# Heavy- and Light-Chain Contacts on a Helical Face of an HK97 gp10 Family Phage Protein

## The site and the starting interface

The target, an HK97 gp10 family phage protein from Bacteria, posed a mixed chemical problem. The surface addressed here was built mostly from helices, and it set a greasy patch of tryptophan, leucine, valine and alanine among charged and polar side chains. A binder had to cover the first without stranding the second. The binder was an antibody Fv, a heavy-chain and a light-chain variable domain. Structures and outcomes alike were computed: interfaces were generated by a model and scored to predict binding, and nothing was measured.

Target sequence: MADSFTKFKIRMGLRTEQIKRNAEKAVRRAAVAADTWVVLATPVDTGRARANWLTSIGSIGKETTQDTDGDGTATINASTRKIEQWSLGRGTIYITNSLPYIGLLDKGSSAQRPEGMTAGAIQAAQHQLDNAHLLK

Starting binder sequence: VH: EVQLQQSGPELEKPGASVKISCKASGYTFTYFSMNWVKQSNGKSLEWIGNILPAFDITSYNQKFKGRATLTVDKSSSTAYMQLKSLTSEDSAVYYCARAYGFSLRFEYWGQGTTLTVSS VL: DIQMTQSPASLSASVGETVTITCRASKNISGDVAWYQQKQGKSPQLLVYNADKLAEGVPSRFSGSGSGTQFSLKINSLQPEDFGSYYCQHYGSSPATFGGGTKLEIK

Modelled complex:
Amino acid sequence: MADSFTKFKIRMGLRTEQIKRNAEKAVRRAAVAADTWVVLATPVDTGRARANWLTSIGSIGKETTQDTDGDGTATINASTRKIEQWSLGRGTIYITNSLPYIGLLDKGSSAQRPEGMTAGAIQAAQHQLDNAHLLK
Amino acid sequence: EVQLQQSGPELEKPGASVKISCKASGYTFTYFSMNWVKQSNGKSLEWIGNILPAFDITSYNQKFKGRATLTVDKSSSTAYMQLKSLTSEDSAVYYCARAYGFSLRFEYWGQGTTLTVSS
Amino acid sequence: DIQMTQSPASLSASVGETVTITCRASKNISGDVAWYQQKQGKSPQLLVYNADKLAEGVPSRFSGSGSGTQFSLKINSLQPEDFGSYYCQHYGSSPATFGGGTKLEIK
């Protein structure tokens, strides 16, 4: 009697943890996709706008940096490291750019990216979530 | 599960071109970069370049720029590497490898395609 | 380009031993270092990323460490399935570059 109830309780707990792990993977992949999109879609002159796509967890970062990143590799790697540290209960993943001119670039002020960047990032994140396998 | 299936062995003459395919399954093809790696003499590994299918954005190792061309067919989730002006030094095993996003660490590898270039 | 100098080029060890493979970067780098295992006739497989994180499914007897210019892969309690070749890789900037490899043979 007690043995049967204990086995059922244990199985439910293990299934719940698997669903949590799969959900965490899906969210991390969506965030990485969105970050990759905004960085690579951002027009390049010096690479400063790309380098200012910064990731934070739990609070919105408002910093800027003088760093430049022409191909986006270092910026994406840094964001990916932060996203890999995220788990359920750690709050929201924020991918932000605090440069005063970023809004103009997102509205298509540069010929390199007349369609802007953030709409594509949202679609990239959504595609990752749509393909998630929570029950694996 | 993630799988990368490459086309079969190639035998070519110097001066020719070759196109190797890599068919991907088990993930959203468009949001992970596809990379190509050359392995010479069963030992030396060299990154050739990558493509991010979402933007058709490519980058190349300078050593291969001008000779290698990376493309994708998004409808079939297939990446291609074309290598032209072949020499005997191009004889190697060529791998496709999927990165985690655009990060150049390679989570999944194809089985490899052997290219032999000889007179 | 960042050069990765890997040593030793070959290594013989018995089952149950602990081995360490090292990789030196040509300049200070972040921890964007990976380690790969390649068994004879097979493609490489990711073991370690970010210098010290195990890839999914990799046994805990593998560990990575290092910072700056010096990075190591350690294999505790060597098993028969661990023989093959091992490569370090830098990926913090383009181009990605690999070490020359270490062939691990079981005595």
């Amino acid at each position: 009697m007690a043995d049967s109830f204990t086995k059922f309780k244990i199985r439910m707990g293990l299934r719940t943890e698997q669903i949590k792990r799969n959900a965490e993977k899906a969210v991390r992949r969506a965030a990485v996709a969105a970050d990759t999109w905004v960085v690579l879609a951002t027009p390049v002159d010096t690479g400063r706008a790309r380098a200012n796509w910064l990731t934070s967890i739990g609070s919105i970062g408002k910093e800027t940096t003088q760093d430049t990143d022409g191909d986006g590799t270092a910026t994406i790697n840094a964001s990916t490291r932060k996203i890999e540290q995220w788990s359920l209960g750690r709050g929201t993943i924020y991918i932000t750019n605090s440069l005063p001119y970023i809004g103009l670039l997102d509205k298509g002020s540069s010929a390199q990216r007349p369609e802007g960047m953030t709409a594509g990032a949202i679609q990239a994140a959504q595609h990752q979530l749509d393909n998630a396998h929570l029950l694996k | 599960e993630v799988q990368l299936q490459q086309s079969g062995p190639e035998l070519e003459k110097p001066g020719a071109s070759v196109k190797i395919s890599c068919k991907a399954s088990g993930y959203t093809f468009t949001y992970f970069s596809m990379n190509w790696v050359k392995q010479s003499n069963g030992k030396s590994l060299e990154w050739i370049g990558n493509i991010l299918p979402a933007f058709d954005i490519t980058s190349y190792n300078q050593k291969f720029k001008g000779r290698a061309t990376l493309t994708v067919d998004k409808s079939s989730s297939t990446a291609y590497m074309q290598l032209k002006s072949l020499t005997s030094e191009d004889s190697a095993v060529y791998y496709c490898a999927r990165a985690y996003g655009f990060s150049l660490r390679f989570e999944y590898w194809g089985q490899g395609t052997t290219l032999t270039v000889s007179s | 380009d960042i050069q990765m100098t890997q040593s030793p080029a070959s290594l013989s060890a018995s089952v149950g031993e602990t081995v360490t493979i090292t990789c030196r970067a040509s300049k200070n780098i972040s921890g964007d270092v990976a380690w790969y295992q390649q068994k004879q006739g097979k493609s490489p497989q990711l073991l370690v990323y970010n210098a010290d994180k195990l890839a999914e499914g990799v046994p805990s007897r593998f560990s990575g460490s290092g910072s700056g210019t010096q990075f190591s892969l350690k294999i505790n309690s060597l098993q028969p399935e661990d023989f093959g070749s091992y490569y370090c890789q830098h990926y913090g900037s383009s181009p990605a570059t690999f070490g020359g490899g270490t062939k691990l043979e079981i005595k």

Residues are numbered sequentially along each chain as shown, not by an antibody scheme.

In the starting design, heavy-chain Phe55 in CDR2 covered target Trp37 and Leu40, while heavy-chain Phe102 in CDR3 rested on target Leu40 and Ile76. Charged pairs framed this core: heavy-chain Arg105 with target Glu84, and light-chain Asp32 with target Arg81. Each candidate below was compared with the current lead, the best design up to that point.

## The light-chain loops and the edge of heavy-chain CDR1

The first candidate joined two neighbouring replacements in light-chain CDR3, Tyr91 to Ile and Gly92 to Lys. Carrying both, the complex was predicted to be less stable than the starting design, which remained the current lead. Tyr91 had offered a hydrogen bond from its backbone to target Asn77, and Gly92 had sat close to Thr73, Ala74 and Asn77 with little real contact. Neither new side chain could be placed reliably, so the fate of these contacts is unclear. A long, charged lysine may have been hard to fit where glycine had no side chain at all, but the joint test cannot divide the blame.

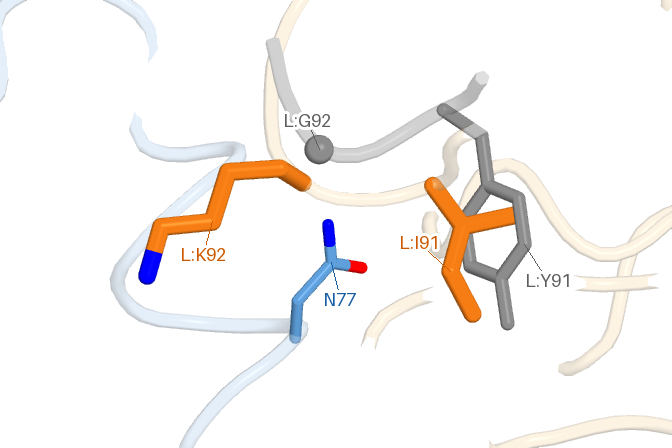
Close-up of light-chain Tyr91 to Ile and Gly92 to Lys, with target Asn77 drawn; the old side chains are gray, the new ones orange and the target's residues blue. Here and below, any dashes link polar atoms that lie close in one sampled model; the discussion ignores those that don't recur across predictions.

The next candidate carried heavy-chain Phe32 to Met, in CDR1. With this replacement, the binder was predicted to bind about as well as before, and the current lead was kept. Phe32 had only brushed target Gln128, and Met32 did the same. Elsewhere, heavy-chain Phe55 lost its contact with target Arg113. Exchanging one nonpolar side chain for another at so light a contact probably left little to gain or lose.

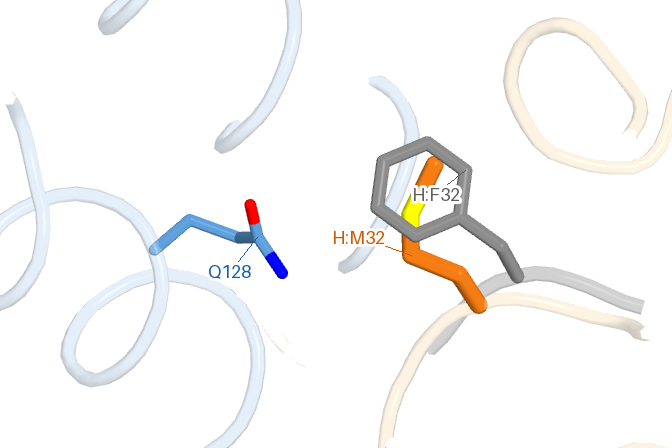
Close-up of heavy-chain Phe32 to Met, with target Gln128 drawn.

Two light-chain replacements then came together, Asn50 to Asp in CDR2 and Ser94 to Arg in CDR3. With both made, binding to the target was predicted to be better, and the pair was carried forward as the current lead. Asn50 had rested on target Arg81 and hydrogen-bonded to Glu84; Asp50 kept the first contact and added a salt bridge to Arg81, although it also placed a like charge close to Glu84. Ser94 had merely approached target Asp71. Arg94 formed a salt bridge with Asp71, hydrogen-bonded to its backbone and to Thr73, and made a further hydrogen bond to Asp71 through its own backbone.

The binding pose also shifted. Heavy-chain Tyr31 moved from target Trp37 and Ala124 towards Gln128, Phe32 reached Arg29, Phe55 reached Thr36, and Thr28 lost its hydrogen bond to Asn131. Pairing opposite charges at both light-chain positions is a plausible source of the gain, but the test did not separate the two replacements.

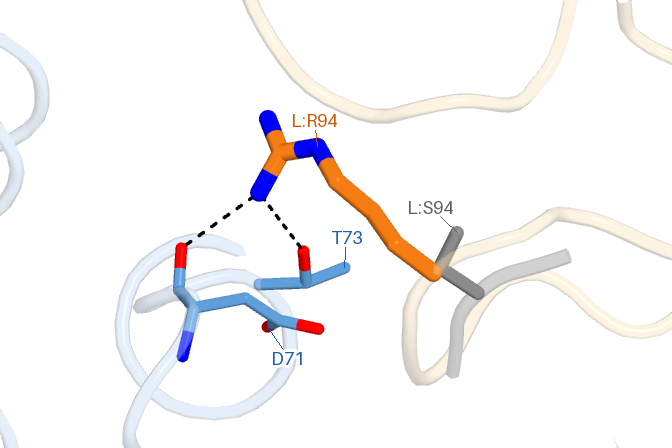
Close-up of light-chain Ser94 to Arg, with target Asp71 and Thr73 drawn.

Light-chain position 50 was then changed alone, from Asp50 to Ser. With the current lead as the baseline, this replacement was predicted to lower affinity for the target, so Asp50 stayed. The aspartate had lain against target Arg81 and formed a salt bridge with it; the serine came only near that residue. A new hydrogen bond between heavy-chain Ser103 and target Asn77 evidently did not compensate. The likeliest reason is the loss of a negative charge facing a positive one.

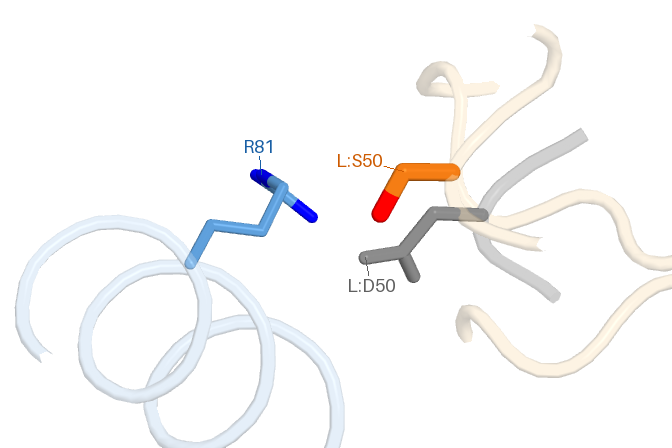
Close-up of light-chain Asp50 to Ser, with target Arg81 drawn.

## The heavy-chain aromatic cluster

Attention passed to heavy-chain CDR2, with Phe55 to Leu. The variant was predicted to engage the target less strongly than the current lead did, and was not carried forward. Phe55 had covered target Thr36, Trp37 and Ala124; Leu55 touched Trp37, Leu40 and Ala41 instead. The pose shifted as well. Heavy-chain Tyr31 regained Trp37 and Ala124 but left Gln128, Thr28 reached His127, Phe32 lost Arg29, and Tyr100 lost a hydrogen bond to Glu84. Leucine is nonpolar too, but it lacks the broad aromatic ring, which may be why it served less well here.

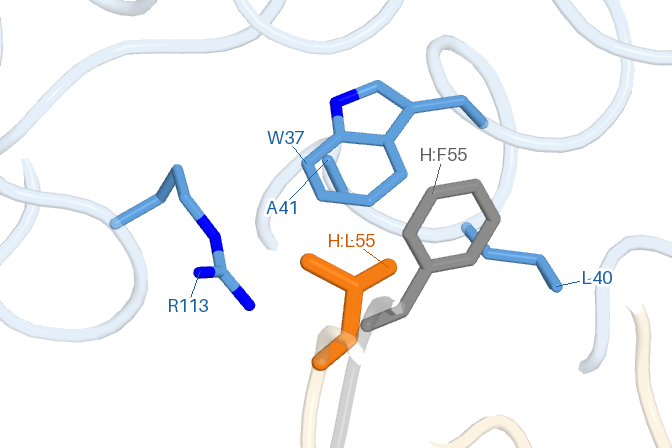
Close-up of heavy-chain Phe55 to Leu, with the old binder laid onto the new pose and target Trp37, Leu40, Ala41 and Arg113 drawn.

The following candidate paired heavy-chain Tyr31 to Gly in CDR1 with Phe102 to Leu in CDR3. There was reason to expect weaker binding to the target from this pair, and the current lead stood. Tyr31 had rested on target His127 and Gln128 and hydrogen-bonded to His127, whereas Gly31 only came near Gln128. Phe102 had covered Ala33 and Thr36; Leu102 kept Thr36 alone. Heavy-chain Ile57 also lost its contact with Leu40. The loss of nonpolar cover may have contributed, but the result belongs to the pair and not to either residue.

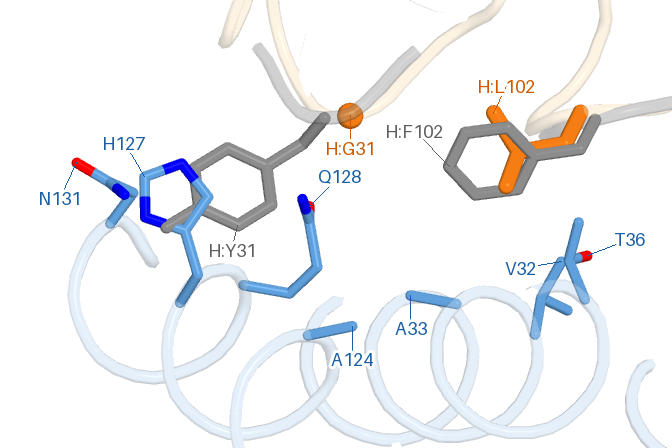
Close-up of heavy-chain Tyr31 to Gly and Phe102 to Leu, with target Val32, Ala33, Thr36, Ala124, His127, Gln128 and Asn131 drawn.

Light-chain CDR3 was revisited with Gly92 to Thr. Carrying it, the complex was predicted to be as stable as the current lead, which was therefore retained. Gly92 had made only slight contact with target Thr73, Ala74 and Asn77, while Thr92 gained a hydrogen bond between its backbone and that of Ala74. The contacts do not explain why this addition brought no predicted benefit.

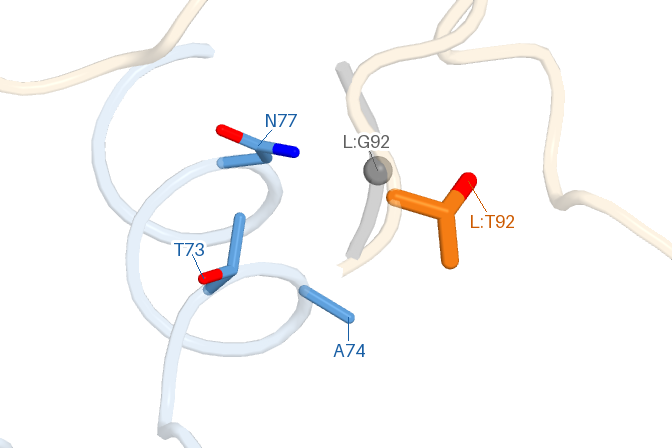
Close-up of light-chain Gly92 to Thr, with target Thr73, Ala74 and Asn77 drawn.

Heavy-chain Phe102 was next replaced on its own, by Lys. The binder was predicted to bind far worse, and Phe102 was kept. The phenylalanine had lain against target Ala33 and Thr36; the lysine could not be placed with confidence, so its new surroundings are unknown. A positively charged side chain is a poor substitute for an aromatic one beside a largely nonpolar surface, and this probably accounts for much of the large loss.

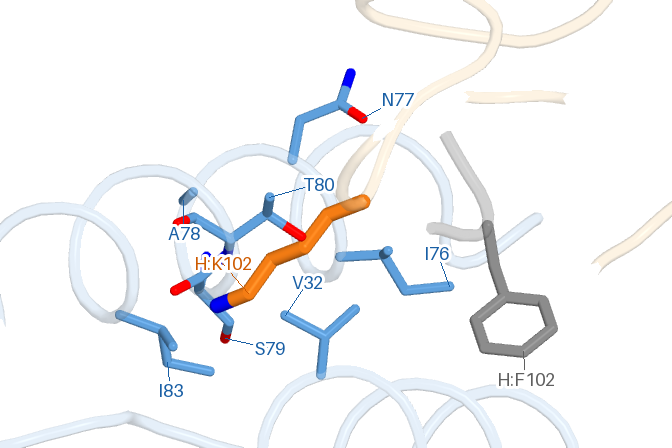
Close-up of heavy-chain Phe102 to Lys, with the variant laid onto the earlier design's pose and target Val32, Ile76, Asn77, Ala78, Ser79, Thr80 and Ile83 drawn.

Another pair followed: heavy-chain Phe32 to Trp in CDR1 and light-chain Ser93 to Tyr in CDR3. With both made, binding to the target was predicted to be far poorer, and neither was retained. Trp32 still rested on target Arg29, as Phe32 had. Tyr93 stayed near Thr73 but lost the proximity to Asp71 that Ser93 had shown.

In the shifted pose, heavy-chain Phe102 gained Leu40 and Ile76 and Tyr31 gained Ala124, while Tyr31 lost Gln128, Phe55 lost Thr36 and Ile57 lost Leu40. These exchanges do not explain so large a drop. Two bulkier side chains may have been difficult to accommodate, but their effects were not separated.

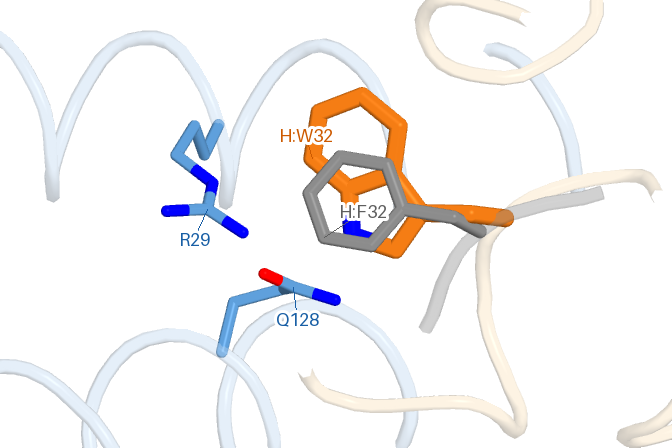
Close-up of heavy-chain Phe32 to Trp, with target Arg29 and Gln128 drawn.

## Heavy-chain CDR3 against the polar helix

In the middle of heavy-chain CDR3, Tyr100 was changed to Phe. With the current lead as the baseline, this replacement was predicted to lower affinity for the target, and Tyr100 was retained. Both side chains rested on target Thr80 and Glu84, but only the tyrosine hydrogen-bonded to Glu84. Since the two differ by a single hydroxyl group, losing that polar contact is the natural explanation.

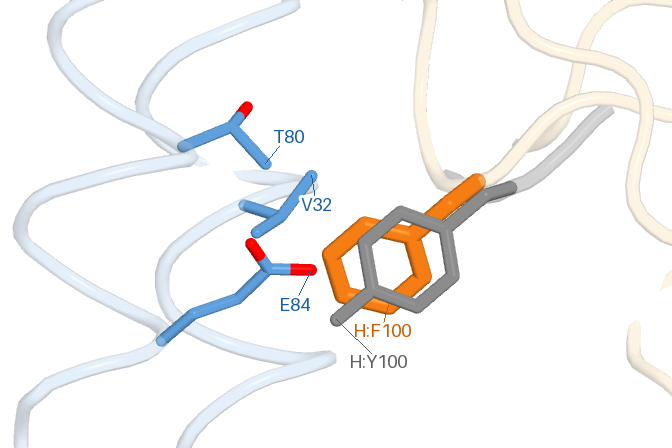
Close-up of heavy-chain Tyr100 to Phe, with target Val32, Thr80 and Glu84 drawn.

Heavy-chain Phe55 to Leu then returned, now joined by light-chain Tyr91 to Asn. The double variant was predicted to engage the target less strongly than the current lead did, and was set aside. Leu55 kept Trp37 and added Leu40, but gave up Thr36 and Ala124. Asn91 preserved the backbone hydrogen bond to target Asn77 that Tyr91 had made.

With the pose shifted, heavy-chain Tyr31 exchanged Gln128 for Ala124, Ala54 gained Trp37, Ile57 lost Leu40, and Tyr100 gained Val32 but lost its hydrogen bond to Glu84. The outcome agreed with that of Leu55 alone, again suggesting that an aromatic ring suits this position, though any contribution from Asn91 remains unresolved.

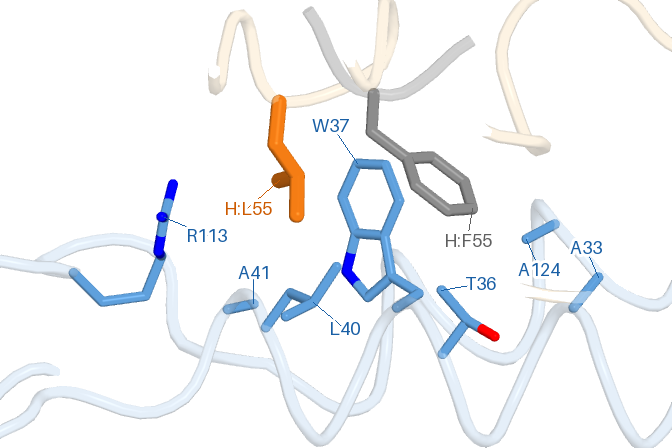
Close-up of heavy-chain Phe55 to Leu, with target Ala33, Thr36, Trp37, Leu40, Ala41, Arg113 and Ala124 drawn.

At heavy-chain position 103, also in CDR3, Ser103 was replaced by Glu. There was reason to expect much weaker binding to the target, and the serine stayed. It had made only marginal contact with target Asn77, and the glutamate could not be placed with confidence. The contacts therefore do not show what went wrong; an unfavorable negative charge is one possibility.

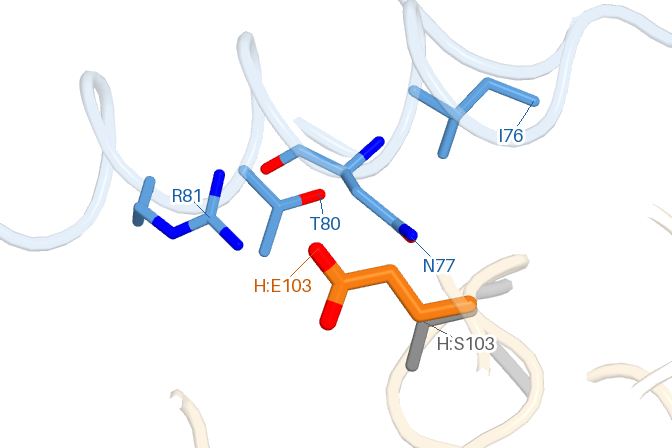
Close-up of heavy-chain Ser103 to Glu, with the variant laid onto the earlier design's pose and target Ile76, Asn77, Thr80 and Arg81 drawn.

The same serine was then changed to Gln. Carrying this replacement, the complex was predicted to be more stable than the current lead, and Gln103 was carried forward. The new side chain hydrogen-bonded to target Asn77 and rested on Thr80, where serine had done little. Contacts from heavy-chain Phe32 to Arg29 and from light-chain Asp50 against Arg81 were lost, apparently at a tolerable cost. Glutamine is close to glutamate in size but uncharged, so the contrast suggests that this position favors a longer polar side chain without negative charge.

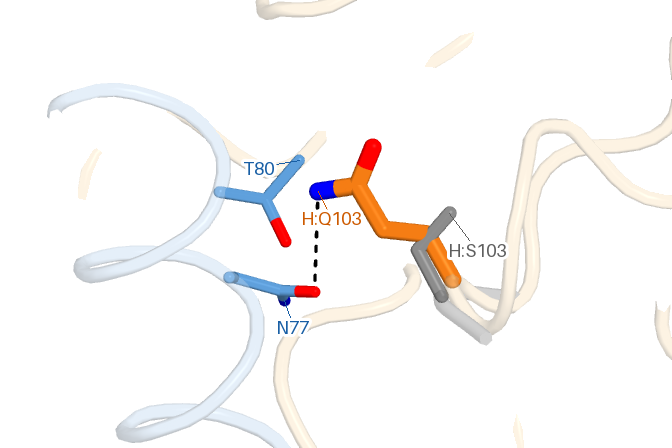
Close-up of heavy-chain Ser103 to Gln, with target Asn77 and Thr80 drawn.

## Heavy-chain CDR1 and the Asp71 loop

Heavy-chain Tyr31 in CDR1 was changed to Phe. The binder was predicted to bind about as well as before, and the current lead was kept. Tyr31 now lay against target Arg29, His127, Gln128 and Asn131, and Phe31 retained all but His127. The hydroxyl group therefore seems to have contributed little at this position.

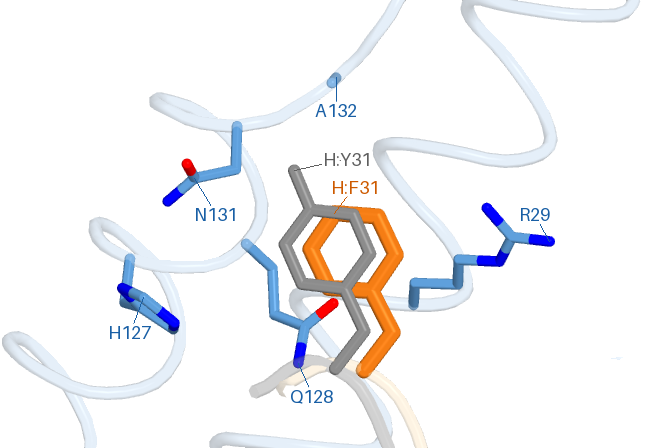
Close-up of heavy-chain Tyr31 to Phe, with target Arg29, His127, Gln128, Asn131 and Ala132 drawn.

Tyr31 was next cut back to Ala. With this replacement made, binding to the target was predicted to be better, and Ala31 entered the current lead. Ala31 itself touched only Arg29, giving up His127, Gln128 and Asn131. Its surroundings gained, however: heavy-chain Thr30 made a backbone hydrogen bond to Gln128, Phe32 rested on Arg29, and light-chain Asp50 again lay against Arg81. A smaller side chain may have let its neighbours settle closer to the target.

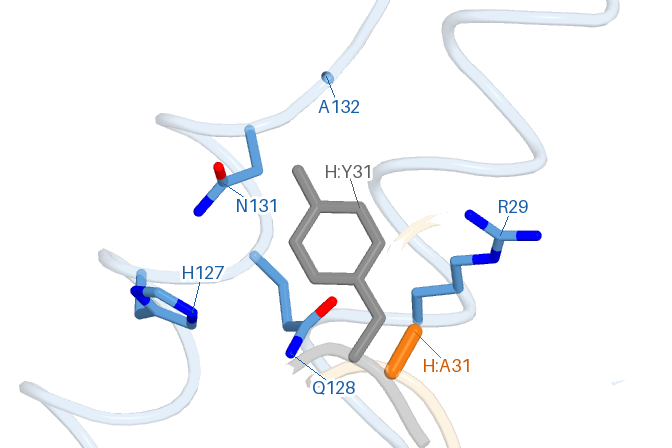
Close-up of heavy-chain Tyr31 to Ala, with target Arg29, His127, Gln128, Asn131 and Ala132 drawn.

Light-chain CDR3 supplied the last candidate, Arg94 to Leu. With the current lead as the baseline, it was predicted to leave affinity for the target unchanged, so Arg94 stayed. Both residues made a backbone hydrogen bond to target Asp71 and rested against it; only the arginine side chain also hydrogen-bonded to the Asp71 backbone. Heavy-chain Ala31 lost its contact with Arg29. The shared contacts may be what matters most here, which would make the arginine's charge less important than it first seemed.

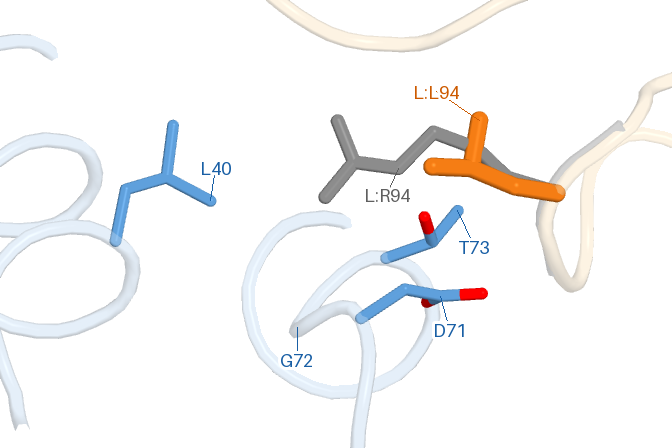
Close-up of light-chain Arg94 to Leu, with target Leu40, Asp71, Gly72 and Thr73 drawn.

The best design overall was therefore the one carrying heavy-chain Tyr31 to Ala and Ser103 to Gln with light-chain Asn50 to Asp and Ser94 to Arg. It was predicted to bind far better than the starting design.

Final binder sequence: VH: EVQLQQSGPELEKPGASVKISCKASGYTFTAFSMNWVKQSNGKSLEWIGNILPAFDITSYNQKFKGRATLTVDKSSSTAYMQLKSLTSEDSAVYYCARAYGFQLRFEYWGQGTTLTVSS VL: DIQMTQSPASLSASVGETVTITCRASKNISGDVAWYQQKQGKSPQLLVYDADKLAEGVPSRFSGSGSGTQFSLKINSLQPEDFGSYYCQHYGSRPATFGGGTKLEIK

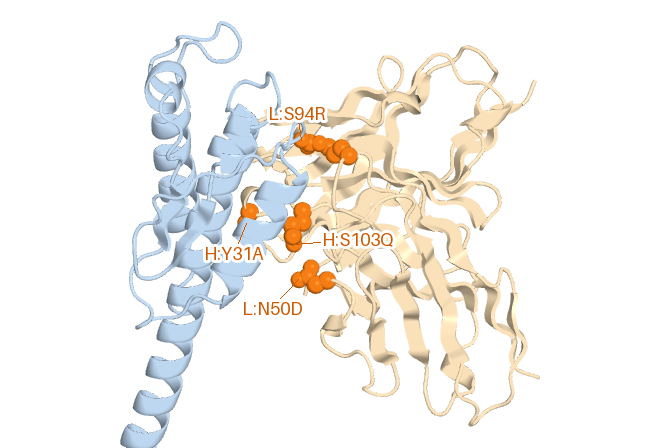
The whole final complex, with the target pale blue, the binder pale orange and the side chains that differ from the start shown as orange spheres.

## What this target asks of a binder

The predictions favor an aromatic core on the heavy chain. Phe55 should stay aromatic over target Thr36, Trp37 and Ala124, since leucine fared worse both alone and in a pair. Phe102 suits the surface around Val32, Ala33 and Thr36, and lysine there should be avoided; leucine was tried only alongside Gly31, so its own effect is open. Tyr100 needs its hydroxyl group for Glu84.

Around this core, the predictions favor polar side chains matched to their partners. Heavy-chain position 103 favored neutral glutamine, reaching Asn77 and Thr80, over serine, and glutamate is best avoided. Light-chain position 50 favored aspartate over serine opposite Arg81, though its advantage over the original asparagine was never isolated. Light-chain Asp32, which contacts Asn77 and Arg81 in the final design, was not tested.

The rim was more permissive, within limits. Heavy-chain position 31 favored alanine over tyrosine, while phenylalanine matched tyrosine and glycine was never tested alone. At heavy-chain position 32, methionine equalled phenylalanine in the starting design, and tryptophan appeared only in a much poorer pair. Light-chain position 94 accepted arginine or leucine beside Asp71, and position 92 accepted glycine or threonine. Lysine at 92 and isoleucine at 91 failed together in the predictions, so caution is warranted with both, but neither can be blamed alone.